# Fitting a helical minibinder to spinach carbonic anhydrase

This site on the chloroplastic carbonic anhydrase of spinach (Spinacia oleracea) mixes two kinds of chemistry. Its helices carry leucines and valines among charged side chains, while the neighbouring strand and loop offer backbone groups for hydrogen bonding. A binder has to cover the nonpolar surface without cutting polar groups off from water and leaving them unpaired.

The target sequence is: ELADGGTPSASYPVQRIKEGFIKFKKEKYEKNPALYGELSKGQAPKFMVFACSDSRVCPSHVLDFQPGEAFMVRNIANMVPVFDKDKYAGVGAAIEYAVLHLKVENIVVIGHSACGGIKGLMSFPDAGPTTTDFIEDWVKICLPAKHKVLAEHGNATFAEQCTHCEKEAVNVSLGNLLTYPFVRDGLVKKTLALQGGYYDFVNGSFELWGLEYGLSPSQSV

The starting binder, 63 residues long, is: MSKRKITKKEKEEDEREIERLHRNLMEAYFKTPSSFTAEPAVQEAFNRLLDKDAEVRKKKEAQ

The two are predicted to dock like this:
């Protein structure tokens, strides 16, 4: 760090990054040579994870994933759009790579409590001019979740509606994954499973659910 | 036995049926008050979509 006395320290971001890596190197990298040795040769994650970019959500921390276990996609409100080579090529490429090239065995879509993107979805008009270049149109990927919540919980508070929508939007994204032909192929062949999750950092809980191909509809136990 | 080529109309019909079954799944989801996996109607629609997808793939493999 160069200190010139007259400049606010631009070195804090740089120093914070350096210190973080030094700690990781001493505490993780150097102490786990077998793990990092194998990772230097390639990766074989069993999970693909969609999670929010929200800084309070770190799936590897929350789920104790080791390096190499999960192929991570972070975006606003953990959304998966329908298959569309033109409009959603970046998300499509990530799913294709995970499923066809890495051969992940699970795709997990993880929603979370107090999601700003879902709050935006619930707040923004469904149609008409937007006030943002990207965010409003992006969160409308899960517009069906908003409509379901308003139909079922129209009398609930706005905060309660947002909580419901956070979970229902995961289900919309799971349904959208079924528009990808290679995802359906993995499900048919039983080499792939889909799961939804919900991380509540307000109460410290995690919910997990999914669908399995060929399972009999609803069996009482 | 000779293998019959899938016509353009048959491919389009299969694609439309997969899309219809996907819509049925999303409709079943929309009409139920519970999670994606807990409802019999959602599980049934999911299975029907994948059954059709498996059928279509078998036809393509026979080409």
């Amino acid at each position: 760090e160069l200190a010139d006395g007259g400049t606010p320290s631009a070195s804090y971001p740089v120093q914070r990054i350096k210190e973080g890596f030094i700690k990781f190197k001493k505490e993780k990298y150097e102490k786990n040579p077998a793990l990092y040795g194998e990772l230097s040769k390639g990766q074989a994650p069993k999970f693909m994870v969609f999670a929010c970019s929200d800084s309070r959500v770190c799936p590897s921390h929350v789920l104790d994933f080791q390096p190499g276990e999960a192929f991570m996609v972070r975006n606003i409100a953990n959304m998966v759009p329908v298959f569309d080579k033109d409009k959603y090529a970046g998300v499509g490429a990530a799913i294709e790579y995970a499923v066809l090239h890495l051969k992940v065995e699970n795709i997990v879509v993880i929603g979370h409590s107090a999601c700003g993107g879902i709050k935006g979805l619930m707040s923004f008009p469904d149609a008409g001019p937007t006030t943002t270049d990207f965010i409003e149109d992006w969160v409308k990927i899960c517009l069906p979740a908003k409509h379901k919540v308003l139909a079922e919980h129209g009398n609930a508070t706005f905060a309660e509606q947002c909580t419901h929508c956070e979970k229902e939007a995961v289900n919309v994204s799971l349904g959208n994954l079924l528009t990808y032909p290679f995802v359906r192929d993995g499900l048919v062949k039983k080499t792939l499973a889909l799961q939804g999750g919900y991380y509540d950092f307000v109460n410290g809980s995690f919910e997990l659910w999914g669908l399995e191909y060929g399972l009999s509809p609803s069996q009482s136990v | 036995m000779s293998k019959r080529k899938i016509t353009k109309k048959e491919k389009e019909e299969d694609e439309r049926e997969i899309e219809r079954l996907h819509r049925n799944l999303m409709e079943a989801y929309f009409k139920t008050p519970s999670s994606f996996t807990a409802e019999p109607a959602v599980q049934e629609a999911f299975n029907r979509l994948l059954d059709k997808d498996a059928e279509v793939r078998k036809k393509k493999e026979a080409q």

All structures and effects on binding here are predictions, not measurements, and may be mistaken.

The binder's first helix lies against target residues K148 and E168 through T179. A connecting loop reaches the target strand at W209 to L211, and the second helix runs from the target loop around Y213 toward R184 and V188. Throughout, positions up to 63 belong to the binder and higher numbers to the target. Each mutant is made from the current lead, initially the starting design, and compared with it.

## 1. Y29Q

Binder Y29, in the first helix, rests against target K148, N171 and V172 and hydrogen bonds to E168. With glutamine here, computed binding is essentially unchanged, and the starting design remains the current lead.

Q29 keeps only the backbone hydrogen bond to K148. Elsewhere, binder M26 reaches V172 and S34 bonds to E152, which may make up for the missing ring.

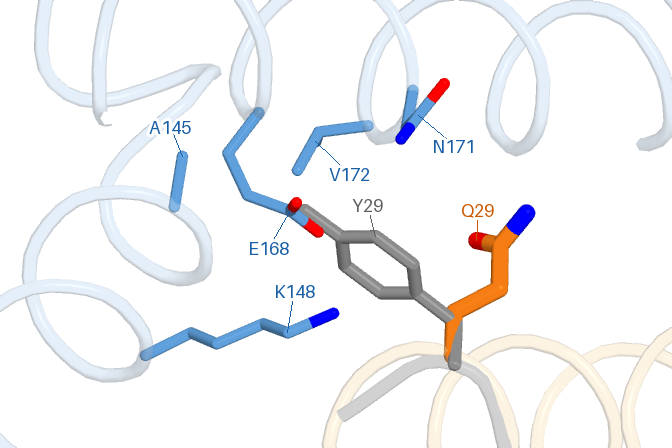
Y29Q near target K148, E168, N171 and V172, with the old side chain in gray, the new one in orange and target residues in blue. Throughout, dashed lines are the polar contacts of just the one model drawn; the text follows the consensus of the predictions, so the two can differ.

## 2. Y29T, D51Y and R57H

This mutant replaces the same tyrosine along with two residues of the second helix. D51 hydrogen bonds to target Y213, and R57 forms a salt bridge with target D185. The combination scores far below the current lead and is set aside.

The binder can no longer be placed reliably on the target, so there are no new contacts to interpret, and no single substitution can be blamed.

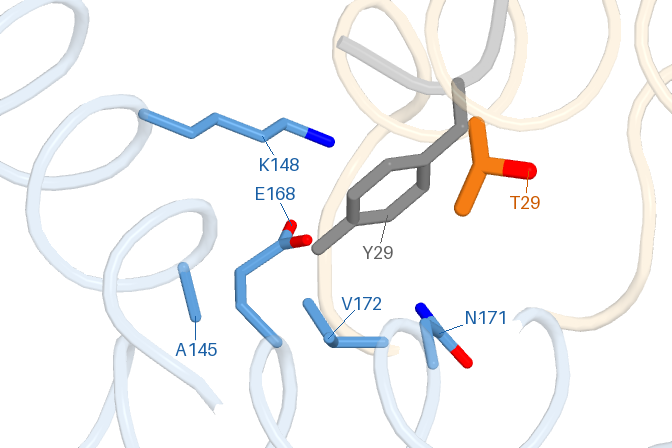
The Y29T substitution with target K148, E168, N171 and V172.

## 3. R57L

Besides pairing with target D185, binder R57 bonds to the backbone of P181 and sits near the positive charge of R184. Computed binding goes up with leucine, and this mutant becomes the current lead.

L57 lies against D185 and K189. Binder D53 gains a hydrogen bond to the D185 backbone, though this brings two acids close, and I18 meets R184. Relieving the repulsion between the arginines probably outweighs losing the salt bridge, and leucine can still use the carbon portions of charged side chains.

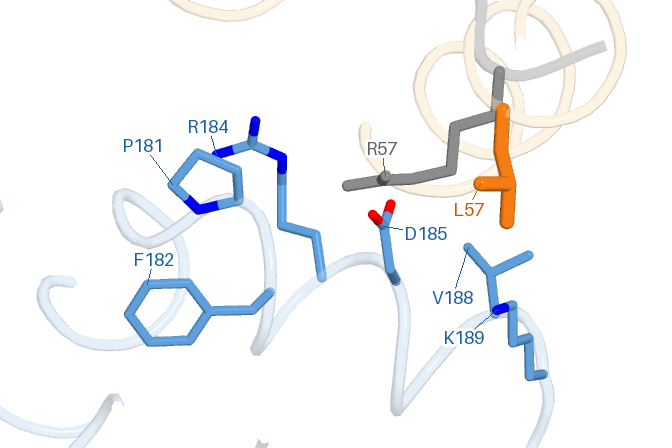
R57L among target P181, R184, D185, V188 and K189.

## 4. A54E

Binder A54, in the second helix, touches target V188. The glutamate mutant scores level with the current lead, so alanine stays.

E54 keeps that contact and adds a hydrogen bond to Y213, while binder N47 loses its packing against G214. The new bond may only repay the cost of taking a carboxylate partly out of water.

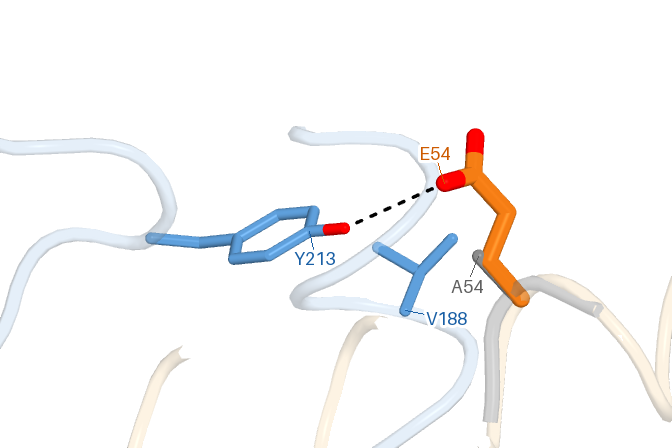
A54E beside target V188 and Y213.

## 5. L49M

L49 sits on the binder's second helix against target L178 and R184. Exchanging it for methionine sends computed binding down, and leucine is retained.

M49 reaches L178 but not R184, and binder D53 loses its bond to the D185 backbone. A new salt bridge from binder K60 to D185 does not compensate. Branched leucine seems to fit this spot better than a flexible, unbranched chain.

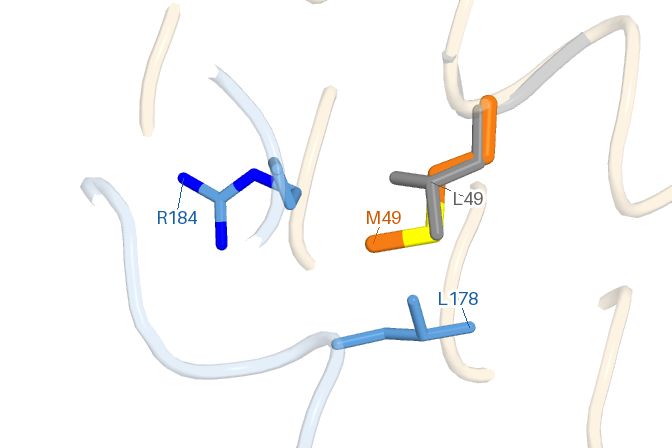
L49M next to target L178 and R184.

## 6. L57N

Binder L57, lying against target D185 and K189, becomes asparagine, which is similar in size but polar. This mutant scores slightly below the current lead and is not kept.

N57 hydrogen bonds to D185 but gives up the leucine's packing, and binder I18 leaves R184. Together with the arginine comparison, this suggests a modest preference for nonpolar contact here.

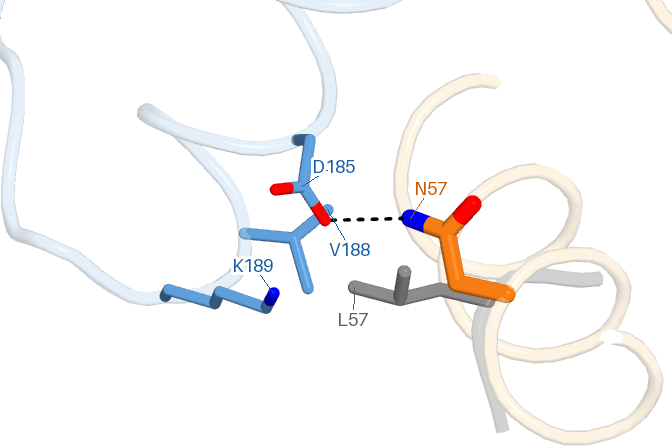
L57N with target D185, V188 and K189.

## 7. F36N

F36, in the binder's loop, lays its ring against target N171, G175 and L211. With asparagine, computed binding goes up slightly, and F36N joins R57L in the current lead.

N36 has no persistent partner on the target. However, the backbones of binder S34 and S35 now bond to K148 and N171, respectively, while Y29 loses its backbone bond to K148. Removing the ring may let the loop settle more favorably.

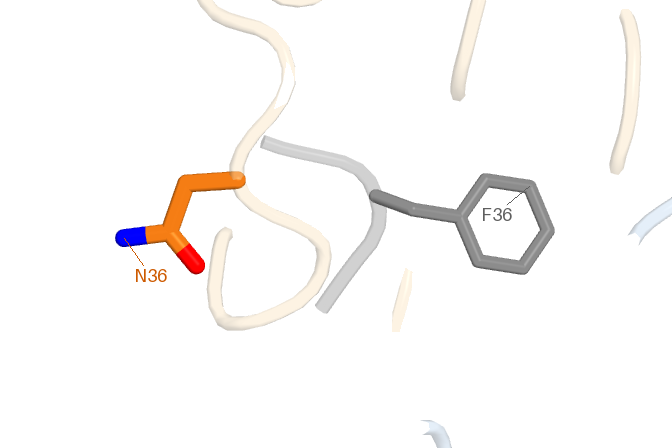
F36N, with the old binder overlaid on the new pose and no target residue near enough to draw.

## 8. T37A, P40M and F46N

Binder T37 bonds to the backbone of target G210 and touches L211, P40 meets P217, and F46 sits among L178, L187, L211, E212 and Y213. Replacing all three drives computed binding far down, so the current lead stands.

The binder shifts on the target. Neither A37 nor M40 holds a lasting contact, and N46 bonds only to the E212 backbone. Losing the link to the strand while putting an amide on a nonpolar patch is a plausible cause, but the effects cannot be separated.

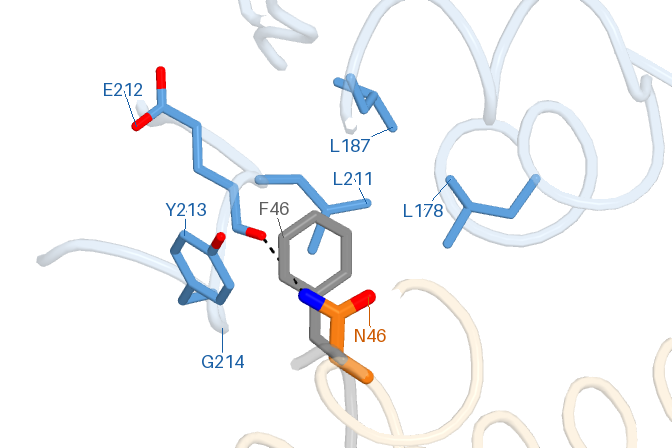
The F46N substitution among target L178, L187, L211, E212 and Y213.

## 9. F46V

Here binder F46 changes alone, from a ring spanning the patch around target L178, L187 and L211 to a small, still nonpolar valine. Computed binding holds steady, and the current lead is unchanged.

V46 touches only L211, while binder M26 and Y29 pick up V172 and Y29 regains its backbone bond to K148. The ring appears dispensable, perhaps because the first helix compensates.

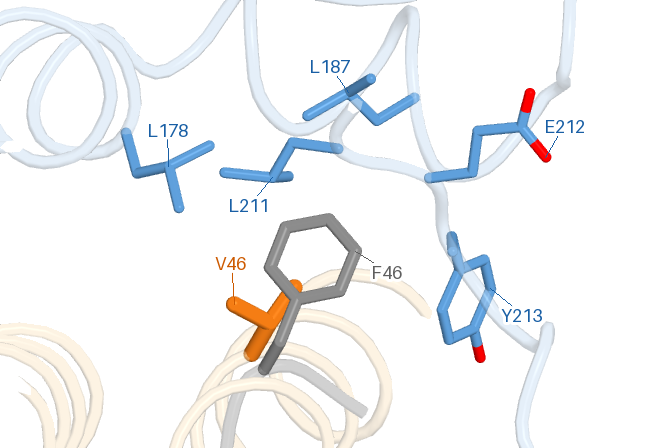
F46V with target L178, L187, L211, E212 and Y213.

## 10. D51K

Binder D51 hydrogen bonds to target Y213, and lysine reverses its charge. The mutant scores below the current lead and is dropped.

K51 finds no stable partner, and binder S34, S35 and T37 lose hydrogen bonds, although Q43 now contacts Y213. Unlike aspartate, lysine's charged side chain cannot accept a bond from the tyrosine hydroxyl, which may explain the loss.

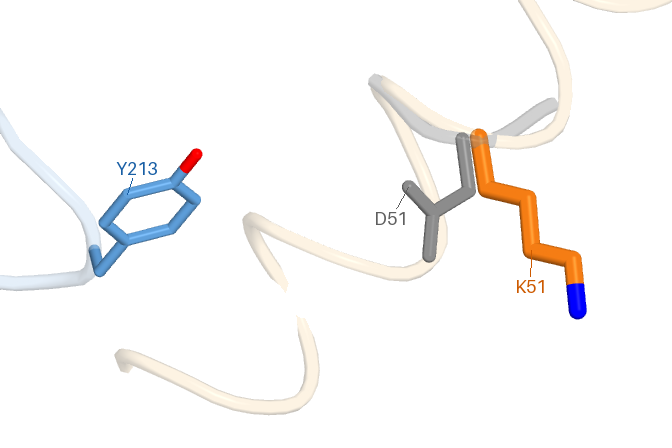
D51K beside target Y213.

## 11. Y29M, T32A and F46V

In the current lead, Y29 touches target K148 and N171 and bonds to E168, T32 bonds through its backbone to K148, and F46 covers the patch around L211. With all three substitutions, computed binding goes up, and they are carried forward together.

M29 makes a backbone bond to K148 and lies against G175. A32 preserves its backbone bond, and V46 touches L211. Binder M26 also gains V172, and S35 bonds to E168 through its side chain. F46V alone is neutral, so the gain probably involves the other substitutions or the combination, with smaller side chains perhaps seating the binder better.

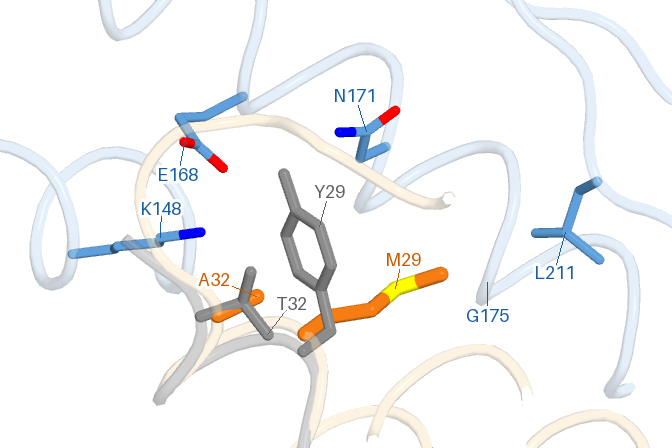
Y29M and T32A near target K148, E168, N171, G175 and L211.

## 12. H22L, A32K and S34K

Binder H22, in the first helix, bonds to the backbone of target G175 and rests on L178 and T179. A32 and S34 both offer their backbones to K148. This triple mutant scores below the current lead and goes no further.

L22 keeps the packing but loses the hydrogen bond, K32 only grazes K148 and E152, and the K34 backbone bonds to E152 instead. The missing histidine bond, the added positive charge near K148, or both could be responsible.

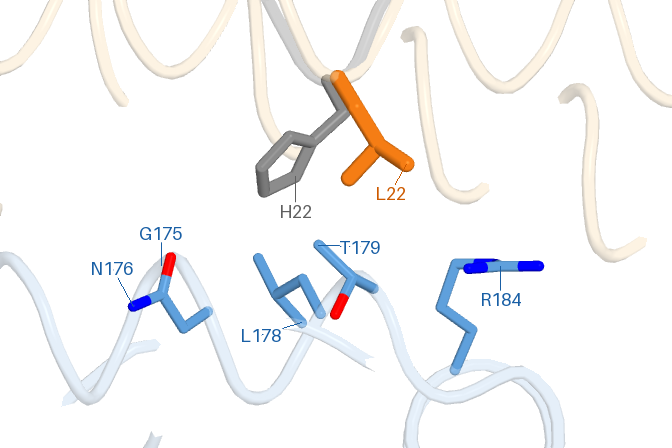
The H22L substitution with target G175, N176, L178 and T179.

## 13. I18L

I18, in the binder's first helix, makes only glancing contact with target R184. Its isomer leucine scores about the same and is not adopted.

L18 is equally peripheral, which probably explains the indifference. Elsewhere, binder M29 gains N171 and L211, while N47 loses its bonds to the target backbone.

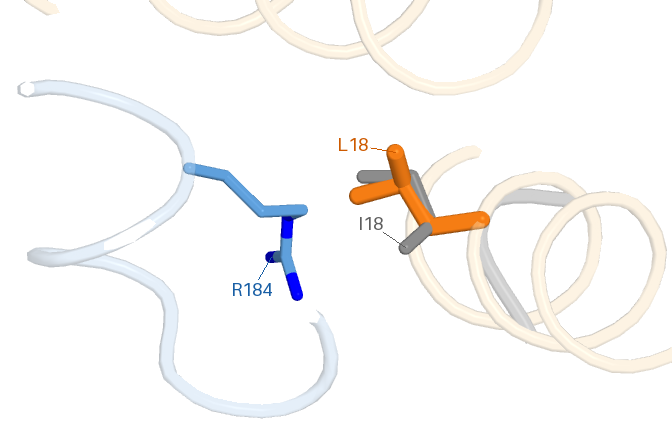
I18L near target R184.

## 14. D53W

Binder D53, in the second helix, forms a salt bridge with target R184, touches V188 and bonds to the D185 backbone, close to that residue's negative charge. Tryptophan leaves computed binding about where it is, so aspartate remains.

W53 lies against P181, R184 and V188 and hydrogen bonds to D185, while binder L49 loses R184. Added packing and relief from repulsion may balance the lost salt bridge.

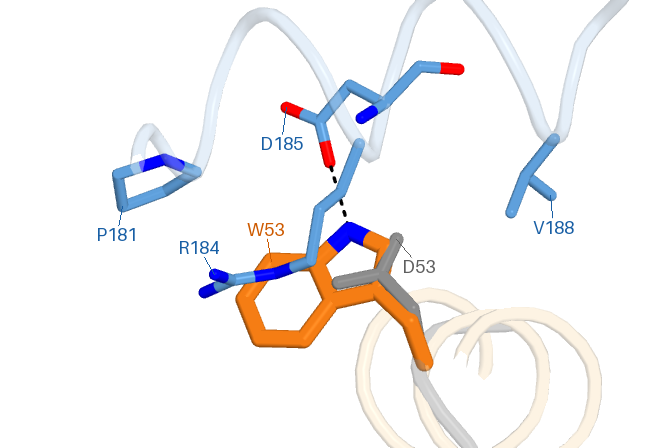
D53W among target P181, R184, D185 and V188.

## 15. S35Q

In the binder's loop, S35 bonds to target E168 and N171 through its backbone and to E168 through its hydroxyl. The glutamine mutant roughly ties with the current lead, which keeps serine.

Q35 retains the backbone bond to E168 and leans on K167, while binder S34 trades K148 for E152 and H153. The loop appears to have alternative arrangements of similar worth.

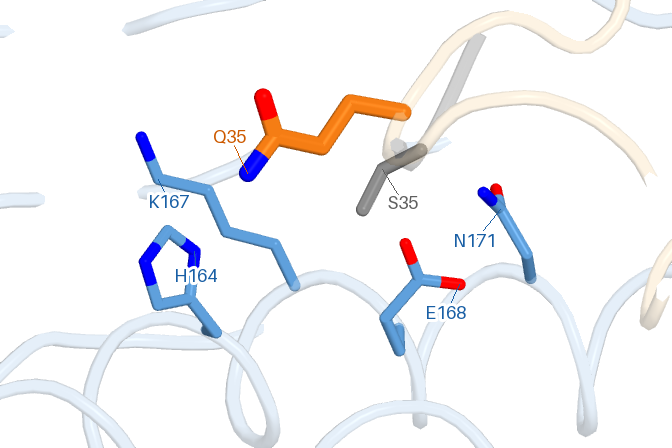
S35Q beside target H164, K167, E168 and N171.

## 16. M26S, S35Y and N47M

Binder M26 covers target V172 and G175, S35 bonds to E168 and N171, and N47 bonds to the backbone of G214 and L215. Computed binding goes down slightly when all three change, and none is kept.

Y35 keeps the backbone bonds, spreads over K167, E168, E207 and W209, and hydrogen bonds to E207. S26, however, loses steady contact, and M47 merely brushes Y213. The tyrosine may partly offset losses at the other positions, but its own effect is not isolated.

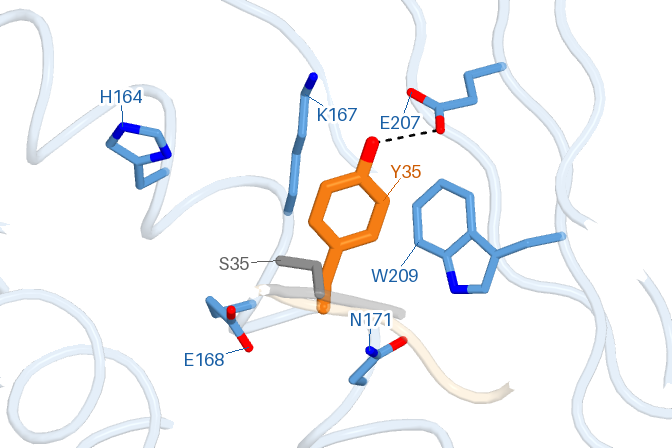
The S35Y substitution with target K167, E168, N171, E207 and W209.

## 17. D53Y

Binder D53, paired with target R184 and close to D185 and V188, now becomes tyrosine. Computed binding shows no clear change, and the current lead stays.

Y53 rests on R184 and D185 and bonds to D185 and the P181 backbone. As with tryptophan, binder L49 loses R184, so the ring seems to exchange one set of interactions for a comparable one.

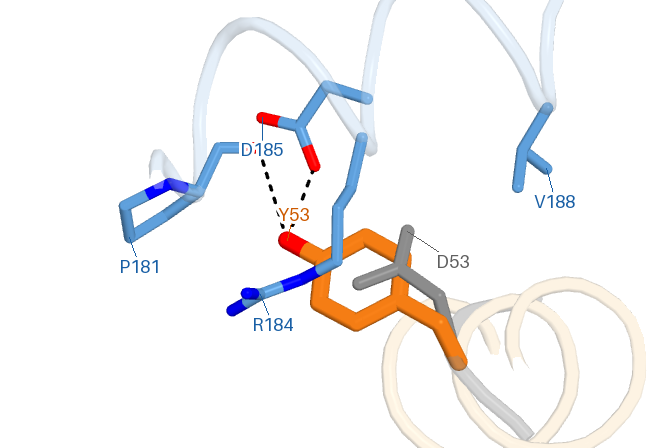
D53Y with target P181, R184, D185 and V188.

## What this target wants from a binder

The best design overall is mutant 11, which carries Y29M, T32A, F36N, F46V and R57L. It scores far above the start, and its interface is predicted with confidence.

Its sequence is: MSKRKITKKEKEEDEREIERLHRNLMEAMFKAPSSNTAEPAVQEAVNRLLDKDAEVLKKKEAQ

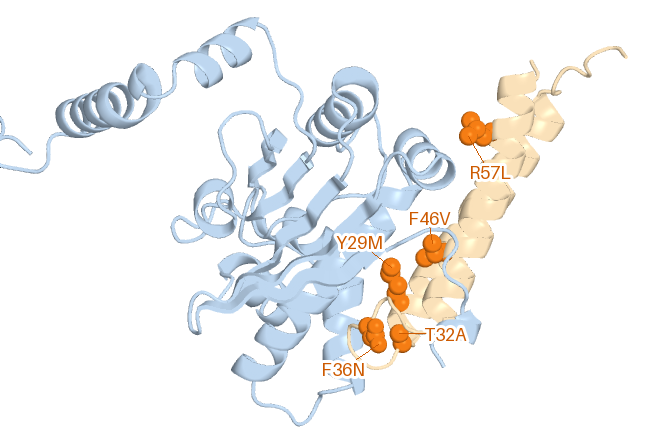
The final complex, with the target in pale blue, the binder in pale orange and the side chains that differ from the start as orange spheres.

Along the binder's second helix, the predictions favor leucine at 49 against target L178 and R184, aspartate at 51 to bond with Y213, and leucine at 57 against D185 and K189. Position 46 accepts either valine or phenylalanine. Binder L50 sits among R184, L187, V188 and Y213, though no substitution tests it, and Q43 and N47 bond to the backbone of the target loop.

In the first helix and loop, the favored arrangement has H22 bonding to the target G175 backbone, methionines at 26 and 29 covering the surface around V172 and G175, and F30 against H147 and K148. Small residues at 32, 34 and 35 present their backbones to K148, E168 and N171, and T37 bonds to G210. Most of the evidence here comes from combined substitutions and is less certain, although asparagine on its own is slightly preferred to phenylalanine at 36.

The predictions argue against methionine at 49, lysine at 51, and arginine at 57 beside target R184. More tentatively, they discourage lysines near target K148 and a polar residue at 46 combined with loss of the T37 and P40 contacts. Extra contact does not by itself improve computed binding, since neither a new hydrogen bond at 54 nor a large ring at 53 brings a clear gain.